Scientist: The target is a SiaC family regulatory phosphoprotein domain-containing protein from Bacteroidota.

Target sequence: MNPLIINSGEDTPTIYLDNRKGKMEFSGSSMPENASRYYRPVIEWLNQYVQNPKEETEFVFRMKLLNTSSSKIFYDIFKIINKLGENCKNKVRVLWYYSYYDDEIREQGHDYKGSVNVPFELVLIDTE

Starting nanobody, numbered sequentially along the chain: EVQLVESGGGLVQAGGSLRLSCVASGITIEDDYLAWYRQPPGNERDWVATIFQGSLSYADSVKGRFTVSRDNAKNTLYLQMNSLEPEDTATYYCWDPEEDIWGQGTLVTVSS

Computed backbone of the complex, before any changes:
Amino acid sequence: MNPLIINSGEDTPTIYLDNRKGKMEFSGSSMPENASRYYRPVIEWLNQYVQNPKEETEFVFRMKLLNTSSSKIFYDIFKIINKLGENCKNKVRVLWYYSYYDDEIREQGHDYKGSVNVPFELVLIDTE
Amino acid sequence: EVQLVESGGGLVQAGGSLRLSCVASGITIEDDYLAWYRQPPGNERDWVATIFQGSLSYADSVKGRFTVSRDNAKNTLYLQMNSLEPEDTATYYCWDPEEDIWGQGTLVTVSS
Repeated sequence: MNPLIINSGEDTPTIYLDNRKGKMEFSGSSMPENASRYYRPVIEWLNQYVQNPKEETEFVFRMKLLNTSSSKIFYDIFKIINKLGENCKNKVRVLWYYSYYDDEIREQGHDYKGSVNVPFELVLIDTE
Repeated sequence: EVQLVESGGGLVQAGGSLRLSCVASGITIEDDYLAWYRQPPGNERDWVATIFQGSLSYADSVKGRFTVSRDNAKNTLYLQMNSLEPEDTATYYCWDPEEDIWGQGTLVTVSS
């Protein structure tokens, strides 16, 4: 398997999944017309990664917007992250970045934090 | 029964051009994520370019020189390589992450 690289479109995020470094990043806005089809390669890639992961894996989320369908897919993504962390040999953590003026992204991060048993930090972005 | 077959590699002088093809069978490639990777001799595979739902992405090292395209009627992914440099020497692969399949690769050798 190789790194999965998706650059942002107008309504879709940047996604970099690097299995060689154990570094995963999602950034930008997510409003795809069909979230299940858009995220299918991401879900399949993550399911494969869980089978032979790096010892340490870090997930970074720098989301600006998640529409309702994307937010539901993100629960599926966090289920996979939680499964990755169930093996005690795997060191998994999540960093969820949010802006102080964006209550919805902060609350979504809080909800996802409650859905997993891995280290999960909500990180306030410096707005300067 | 799902296969990807790369072709179009060969020996070319620096500054030259080649067009690689990746023919898919057993799947329909329309709108799917497909990528070109390359493996220089003795090194790991490096990302080259991606096509996904009409979006095109390129590694910085090939941006402006390489163009990825897709012909859905022929179920074929293309990589047009212009202004080739010796560091472009590698075996080129196409990749489908949903099936986690590779082609056999096609060798590109760029001589100075």

Every structure and effect discussed here is a prediction, and none comes from measurement.

Scientist: The first nanobody mutant has arginine in place of Tyr33 in CDR1 and glutamine in place of Phe52 in CDR2. What do those rings touch?

Colleague: Tyr33 lies against the target's Leu4, Ile5, Ile6 and Pro41 and hydrogen-bonds to the Ile5 backbone, while Phe52 meets Ile6, Tyr38 and Pro41. The pair is predicted to be severely damaging, leaving no reliable binding pose. Polar side chains probably suit this greasy patch poorly.

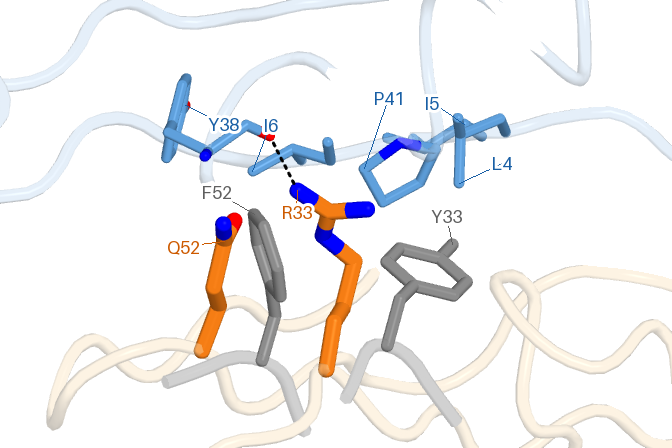
Arg33 and Gln52 near target Leu4, Ile5, Ile6, Tyr38 and Pro41, with old side chains gray, new ones orange and target residues blue. Throughout, dashed lines are the polar contacts of just the one model drawn; only those that persist from model to model count as bonds in the text.

Scientist: What about valine in place of Tyr33, with alanine in place of Asp100 in CDR3?

Colleague: Asp100 rests against the target's Gln48. Predicted binding is greatly reduced from the starting design, still the running best, and the pose is uncertain. Valine is hydrophobic, but may be too short to cover what tyrosine does.

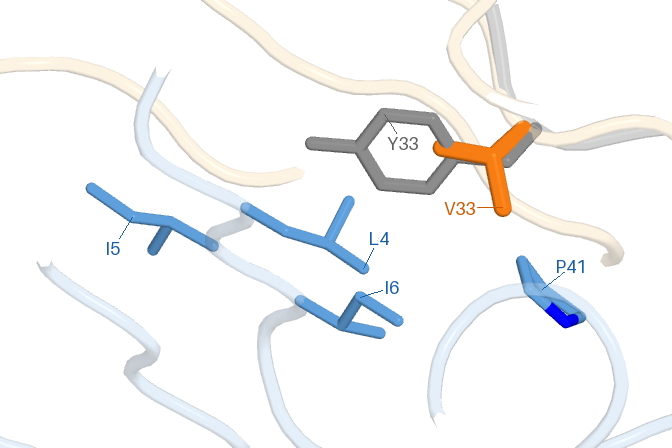
Valine in place of Tyr33, by target Leu4, Ile5, Ile6 and Pro41.

Scientist: And arginine in place of Trp95, also in CDR3, with serine in place of Asp100?

Colleague: Trp95 contacts the target's Asn2, Leu4 and Trp45, and Asp100 its Gln48. This mutant is far inferior by the score, with no dependable placement. Trading a broad ring for a charge beside leucine and tryptophan is a plausible cause, though serine may contribute.

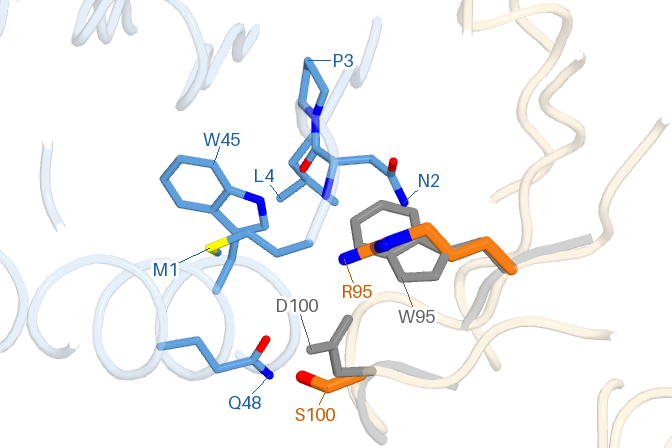
Arg95 and Ser100 overlaid on the earlier pose, near target Asn2, Leu4, Trp45 and Gln48.

Scientist: Next is lysine in place of Tyr33 and histidine in place of Phe52.

Colleague: Both original rings touch the target's Ile6 and Pro41. The substitutions are expected to reduce affinity sharply, and no convincing complex emerges. Histidine keeps a ring, but a smaller, more polar one, and lysine brings charge to a nonpolar surface, so either could be responsible.

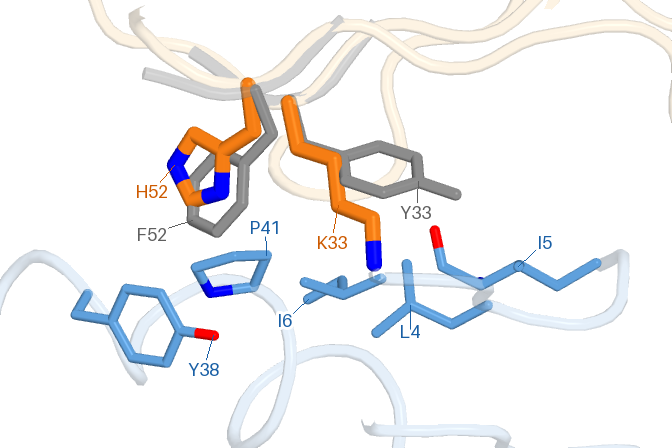
Lys33 and His52 overlaid on the earlier pose, near target Leu4, Ile5, Ile6, Tyr38 and Pro41.

Scientist: How about leucine in place of Tyr33, with aspartate in place of Glu98 in CDR3?

Colleague: Glu98 lies against Arg40 and Pro41 on a target helix, and Tyr33 also reaches Pro41. Predicted binding is much reduced, without a trustworthy pose. Leucine cannot make tyrosine's side-chain hydrogen bond, and aspartate keeps the charge with less reach; both might matter.

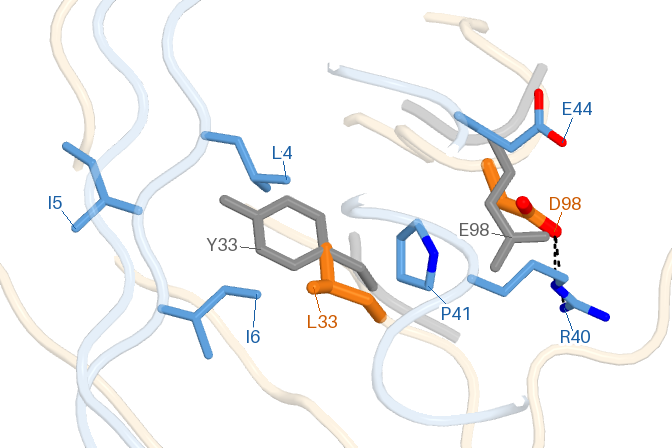
Leu33 and Asp98 near target Leu4, Ile5, Ile6, Arg40, Pro41 and Glu44.

Scientist: Suppose we have phenylalanine in place of Tyr33 and tyrosine in place of Asp100.

Colleague: These positions touch the target's Leu4-to-Ile6 strand and Gln48, respectively. The combination is predicted to be highly damaging, and its pose is unresolved. Phenylalanine lacks only the hydroxyl, which suggests the bond to the Ile5 backbone matters, but the bulky Tyr100 confounds that reading.

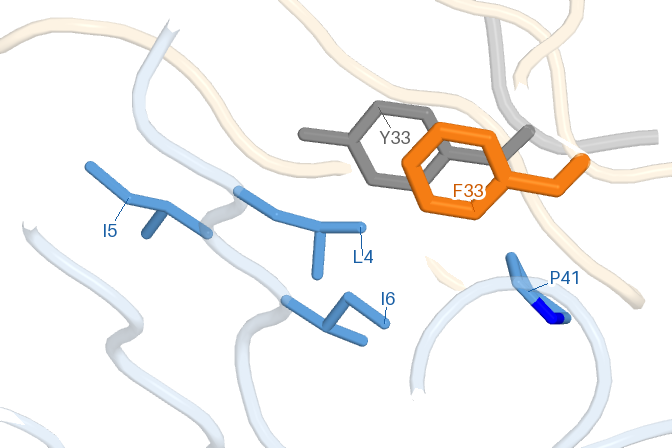
Phenylalanine in place of Tyr33, by target Leu4, Ile5, Ile6 and Pro41.

Scientist: Then threonine in place of Tyr33, with leucine in place of Asp100?

Colleague: That again alters the contacts with the target's strand and Gln48. By the score it is far inferior, with no credible docking. Threonine has a hydroxyl, but probably holds it too close to its own backbone to imitate tyrosine.

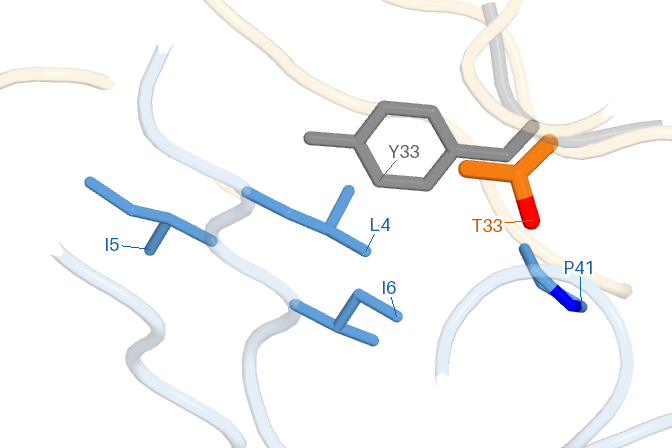
Threonine in place of Tyr33, by target Leu4, Ile5, Ile6 and Pro41.

Scientist: What does leucine in place of Tyr33 do alongside tryptophan in place of Pro97 in CDR3?

Colleague: Pro97 touches the target's Leu4, as Tyr33 does, and its backbone hydrogen-bonds to Gln48. The pair is expected to reduce affinity greatly, and the binder finds no clear position. Leu33 also appears in an earlier poor mutant, so this says little about tryptophan.

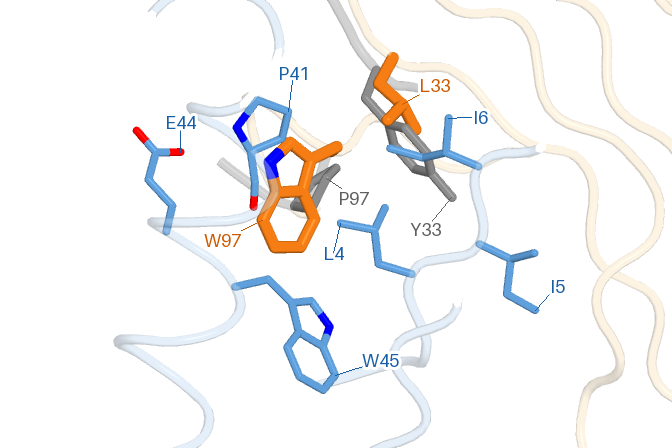
Leu33 and Trp97 near target Leu4, Ile5, Ile6, Pro41, Glu44 and Trp45.

Scientist: Now leucine in place of Gln53 in CDR2, with isoleucine in place of Glu98.

Colleague: Gln53 only grazes the target's Arg37 and Tyr38, and Glu98 meets Arg40 and Pro41. Predicted binding is improved, and this becomes the running best. Leu53 settles against Arg37 and Tyr38, while Ile98 keeps both contacts and adds the target's Glu44. Charged residues have hydrocarbon stems, so this helix may welcome nonpolar partners, though neither substitution earns the credit alone.

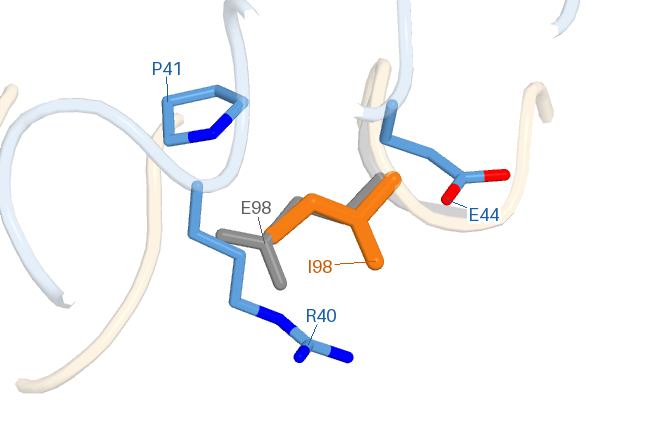
Isoleucine in place of Glu98, by target Arg40, Pro41 and Glu44.

Scientist: From there, what about tryptophan in place of Pro97 and glutamate in place of Ile98?

Colleague: Pro97 contacts the target's Leu4 and Gln48, and Ile98 its Arg40, Pro41 and Glu44. The mutant is far inferior to the running best by the score and lacks a reliable pose. Since the starting design docks with Glu98, suspicion falls on tryptophan, which may be too bulky here.

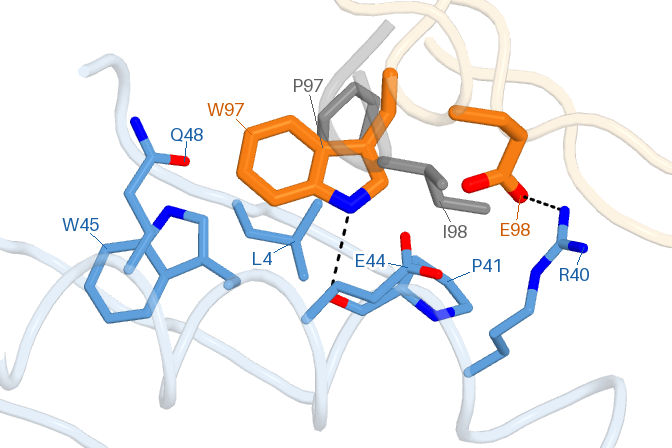
Trp97 and Glu98 near target Leu4, Arg40, Pro41, Glu44, Trp45 and Gln48.

Scientist: And leucine in place of Tyr33 with glutamate in place of Phe52?

Colleague: Together the rings cover the target's Leu4, Ile6, Tyr38 and Pro41. Replacing them is predicted to be very damaging, with no well-defined complex. Besides the loss of aromatic surface, burying a carboxylate among those residues would probably be costly.

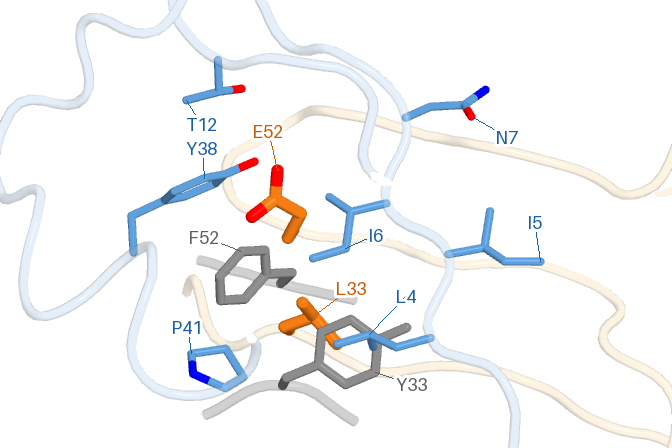
Leu33 and Glu52 near target Leu4, Ile5, Ile6, Tyr38 and Pro41.

Scientist: Take isoleucine in place of Tyr33, with tyrosine in place of Ser57 in CDR2.

Colleague: Ser57 touches the target's Asn7, just past the strand Tyr33 holds. Predicted binding is reduced, though a pose survives. Ile33 keeps Ile6 and Pro41 but loses Leu4 and the Ile5 hydrogen bond, while Tyr57 touches Ile6 and Asn7. The binder's Thr50 now bonds to the Ile5 backbone, perhaps partly compensating, but its Pro97 loses the bond to Gln48 and its Ile98 leaves Arg40.

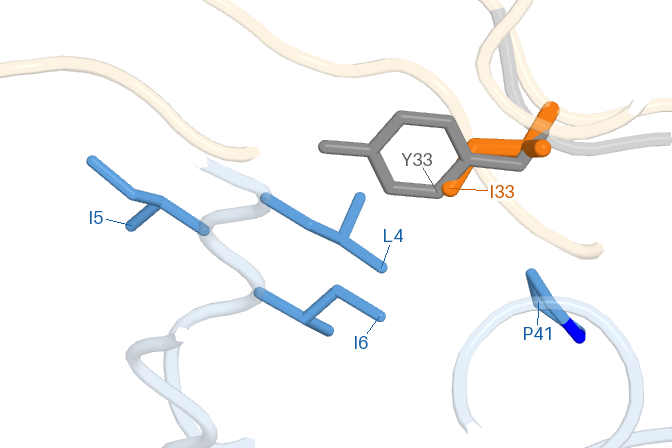
Isoleucine in place of Tyr33, by target Leu4, Ile5, Ile6 and Pro41.

Scientist: What happens with phenylalanine in place of Tyr33 and lysine in place of Leu53?

Colleague: Tyr33 bonds to the target's Ile5 backbone, and Leu53 leans on Arg37 and Tyr38. This is expected to reduce affinity steeply, and the placement is uncertain. The missing hydroxyl is again a suspect, but lysine could also be repelled by Arg37.

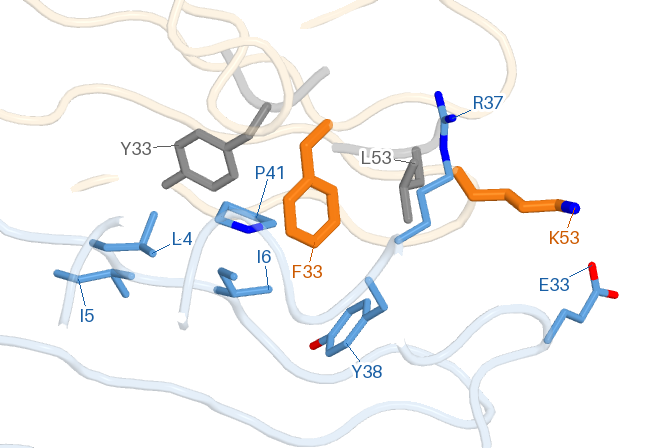
Phe33 and Lys53 near target Leu4, Ile5, Ile6, Arg37, Tyr38 and Pro41.

Scientist: Next, phenylalanine in place of both Pro97 and Ile98.

Colleague: Pro97 meets the target's Leu4 and Gln48, and Ile98 its Arg40, Pro41 and Glu44. The pair is predicted to be strongly advantageous and becomes the running best. Phe97 contacts Pro41, Glu44 and Trp45, while Phe98 keeps isoleucine's partners. The two rings probably cover the helix more fully, with phenylalanine fitting at 97 where tryptophan may not.

Scientist: Does anything shift elsewhere?

Colleague: The binder's Ser55 and Ser57 gain hydrogen bonds to the target's Asn7 backbone. In the framework, Tyr37 loses its bond to the target's Pro3 backbone, and the binder's own Glu44 loses its salt bridge to Arg20, so those links seem dispensable.

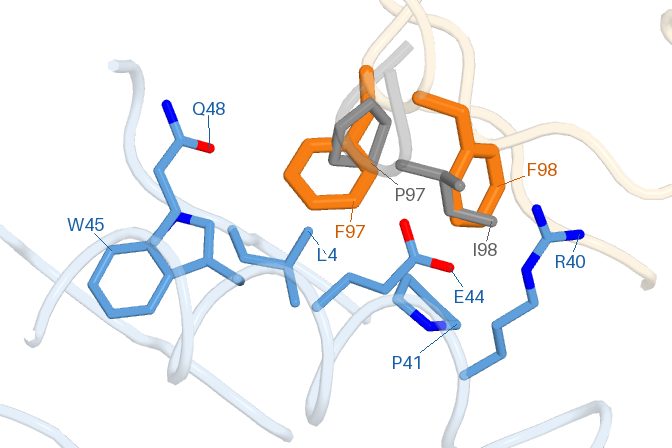
Phe97 and Phe98 near target Leu4, Arg40, Pro41, Glu44, Trp45 and Gln48.

Scientist: On that background, how about tryptophan in place of Tyr33 and isoleucine in place of Phe98?

Colleague: Tyr33 lies along the target's Leu4, Ile5 and Ile6, and Phe98 on Arg40, Pro41 and Glu44. Predicted binding is heavily reduced, with no convincing pose. Isoleucine is compatible with docking in an earlier design, so the likelier problem is tryptophan's larger ring and differently placed hydrogen-bond donor.

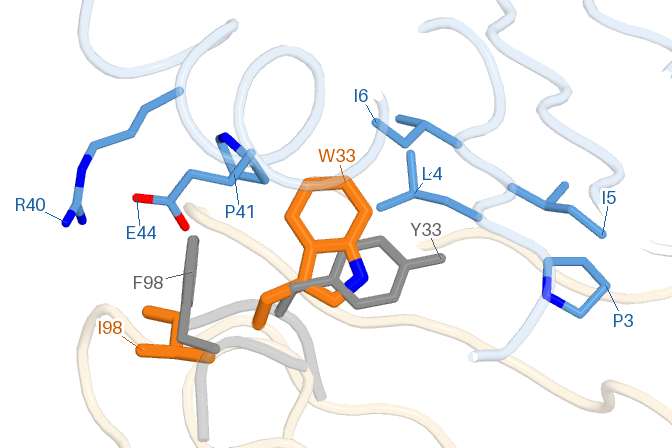
Trp33 and Ile98 near target Leu4, Ile5, Ile6, Arg40, Pro41 and Glu44.

Scientist: What about isoleucine in place of Thr50 and aspartate in place of Gly54, both in CDR2?

Colleague: Thr50 just brushes the target's Ile5, and Gly54 has no consistent partner. The mutant is superior by the score and is the new running best. Ile50 packs against Ile5, although Tyr33 loses touch with Ile6. Closer hydrophobic contact is a reasonable explanation. Asp54 makes no lasting contact, so any contribution from it is unexplained.

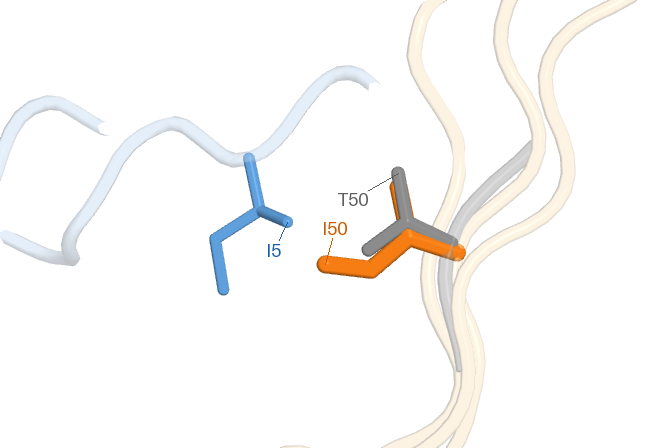
Isoleucine in place of Thr50, by target Ile5.

Scientist: Then tryptophan in place of Tyr33 with methionine in place of Ile50?

Colleague: Both original residues touch the target's Ile5, and Tyr33 also meets Leu4. The substitutions are expected to reduce affinity drastically, and the pose is unreliable. Two larger side chains may crowd the strand, though methionine's own effect is unknown.

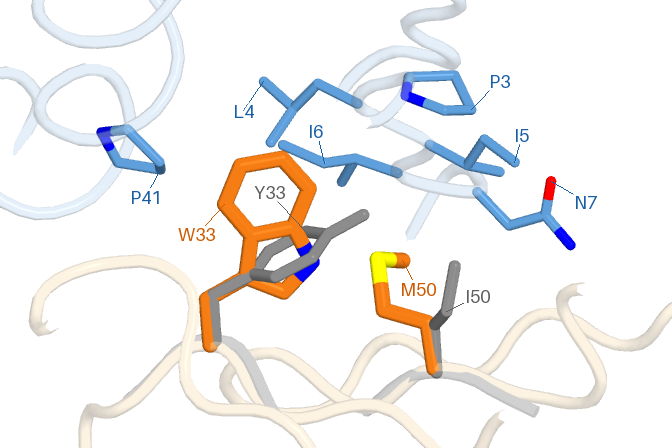
Trp33 and Met50 overlaid on the earlier pose, near target Leu4, Ile5, Ile6 and Pro41.

Scientist: And histidine in place of Tyr33 with tryptophan in place of Phe98?

Colleague: Tyr33 holds the target's Leu4 and Ile5, and Phe98 its Arg40, Pro41 and Glu44. By the score this is much inferior, with no dependable complex. Both positions stay aromatic, but histidine may fall short of the Ile5 backbone, and tryptophan may fit the helix poorly.

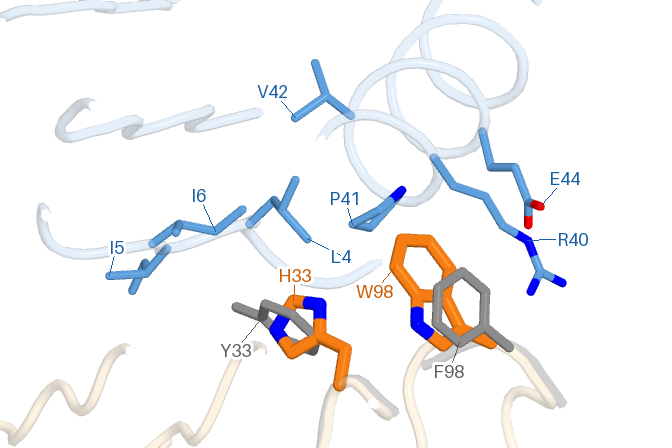
His33 and Trp98 overlaid on the earlier pose, near target Leu4, Ile5, Arg40, Pro41 and Glu44.

Scientist: What of arginine in place of Ile50 and histidine in place of Phe97?

Colleague: Ile50 sits on the target's Ile5, and Phe97 now touches Leu4, Pro41, Glu44 and Trp45. The pair is predicted to be severely damaging, leaving the pose undetermined. Both put polar groups into largely hydrophobic contacts, which probably explains the loss.

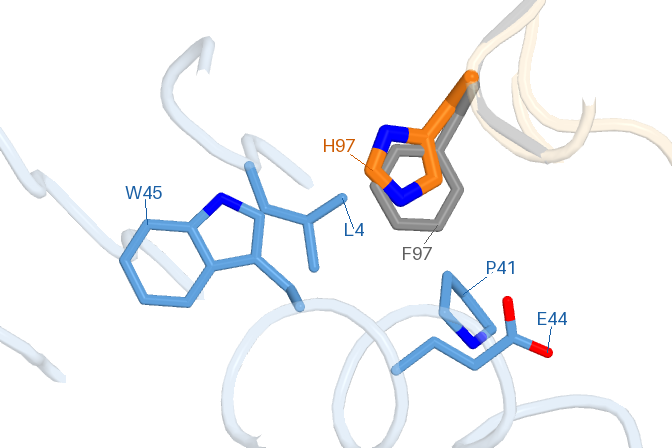
Histidine in place of Phe97, overlaid on the earlier pose, by target Leu4, Pro41, Glu44 and Trp45.

Scientist: Which design comes out best overall?

Colleague: The one carrying Ile50, Leu53, Asp54, Phe97 and Phe98. Its predicted binding is greatly improved over the start, and its interface is modelled with confidence.

Final sequence: EVQLVESGGGLVQAGGSLRLSCVASGITIEDDYLAWYRQPPGNERDWVAIIFLDSLSYADSVKGRFTVSRDNAKNTLYLQMNSLEPEDTATYYCWDFFEDIWGQGTLVTVSS

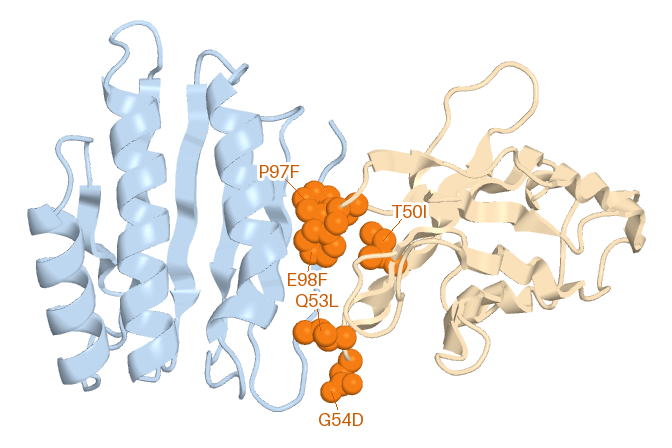
The final complex, with the target pale blue, the binder pale orange and side chains that differ from the start as orange spheres.

Scientist: So what does this target want from a binder?

Colleague: The predictions favor hydrophobic coverage of its Leu4-to-Ile6 strand and the helix face from Tyr38 to Trp45. On the strand, they favor the binder's Tyr33, with its hydrogen bond to the Ile5 backbone, and Trp47 and Ile50 against Ile5. On the helix, they favor phenylalanines at 52, 97 and 98 around Pro41, and leucine at 53 against Tyr38. At the edges, the binder's Asp31 forms a salt bridge with Arg37, Ser55 and Leu56 hydrogen-bond to Asn7, and Tyr37 and Trp95 meet Asn2.

Scientist: And what should a designer avoid?

Colleague: The predictions argue against replacing the binder's Tyr33, putting charge at 50, 52 or 95, and using tryptophan or histidine at 97. Every mutant changes two residues, however, so each single-position preference remains an inference.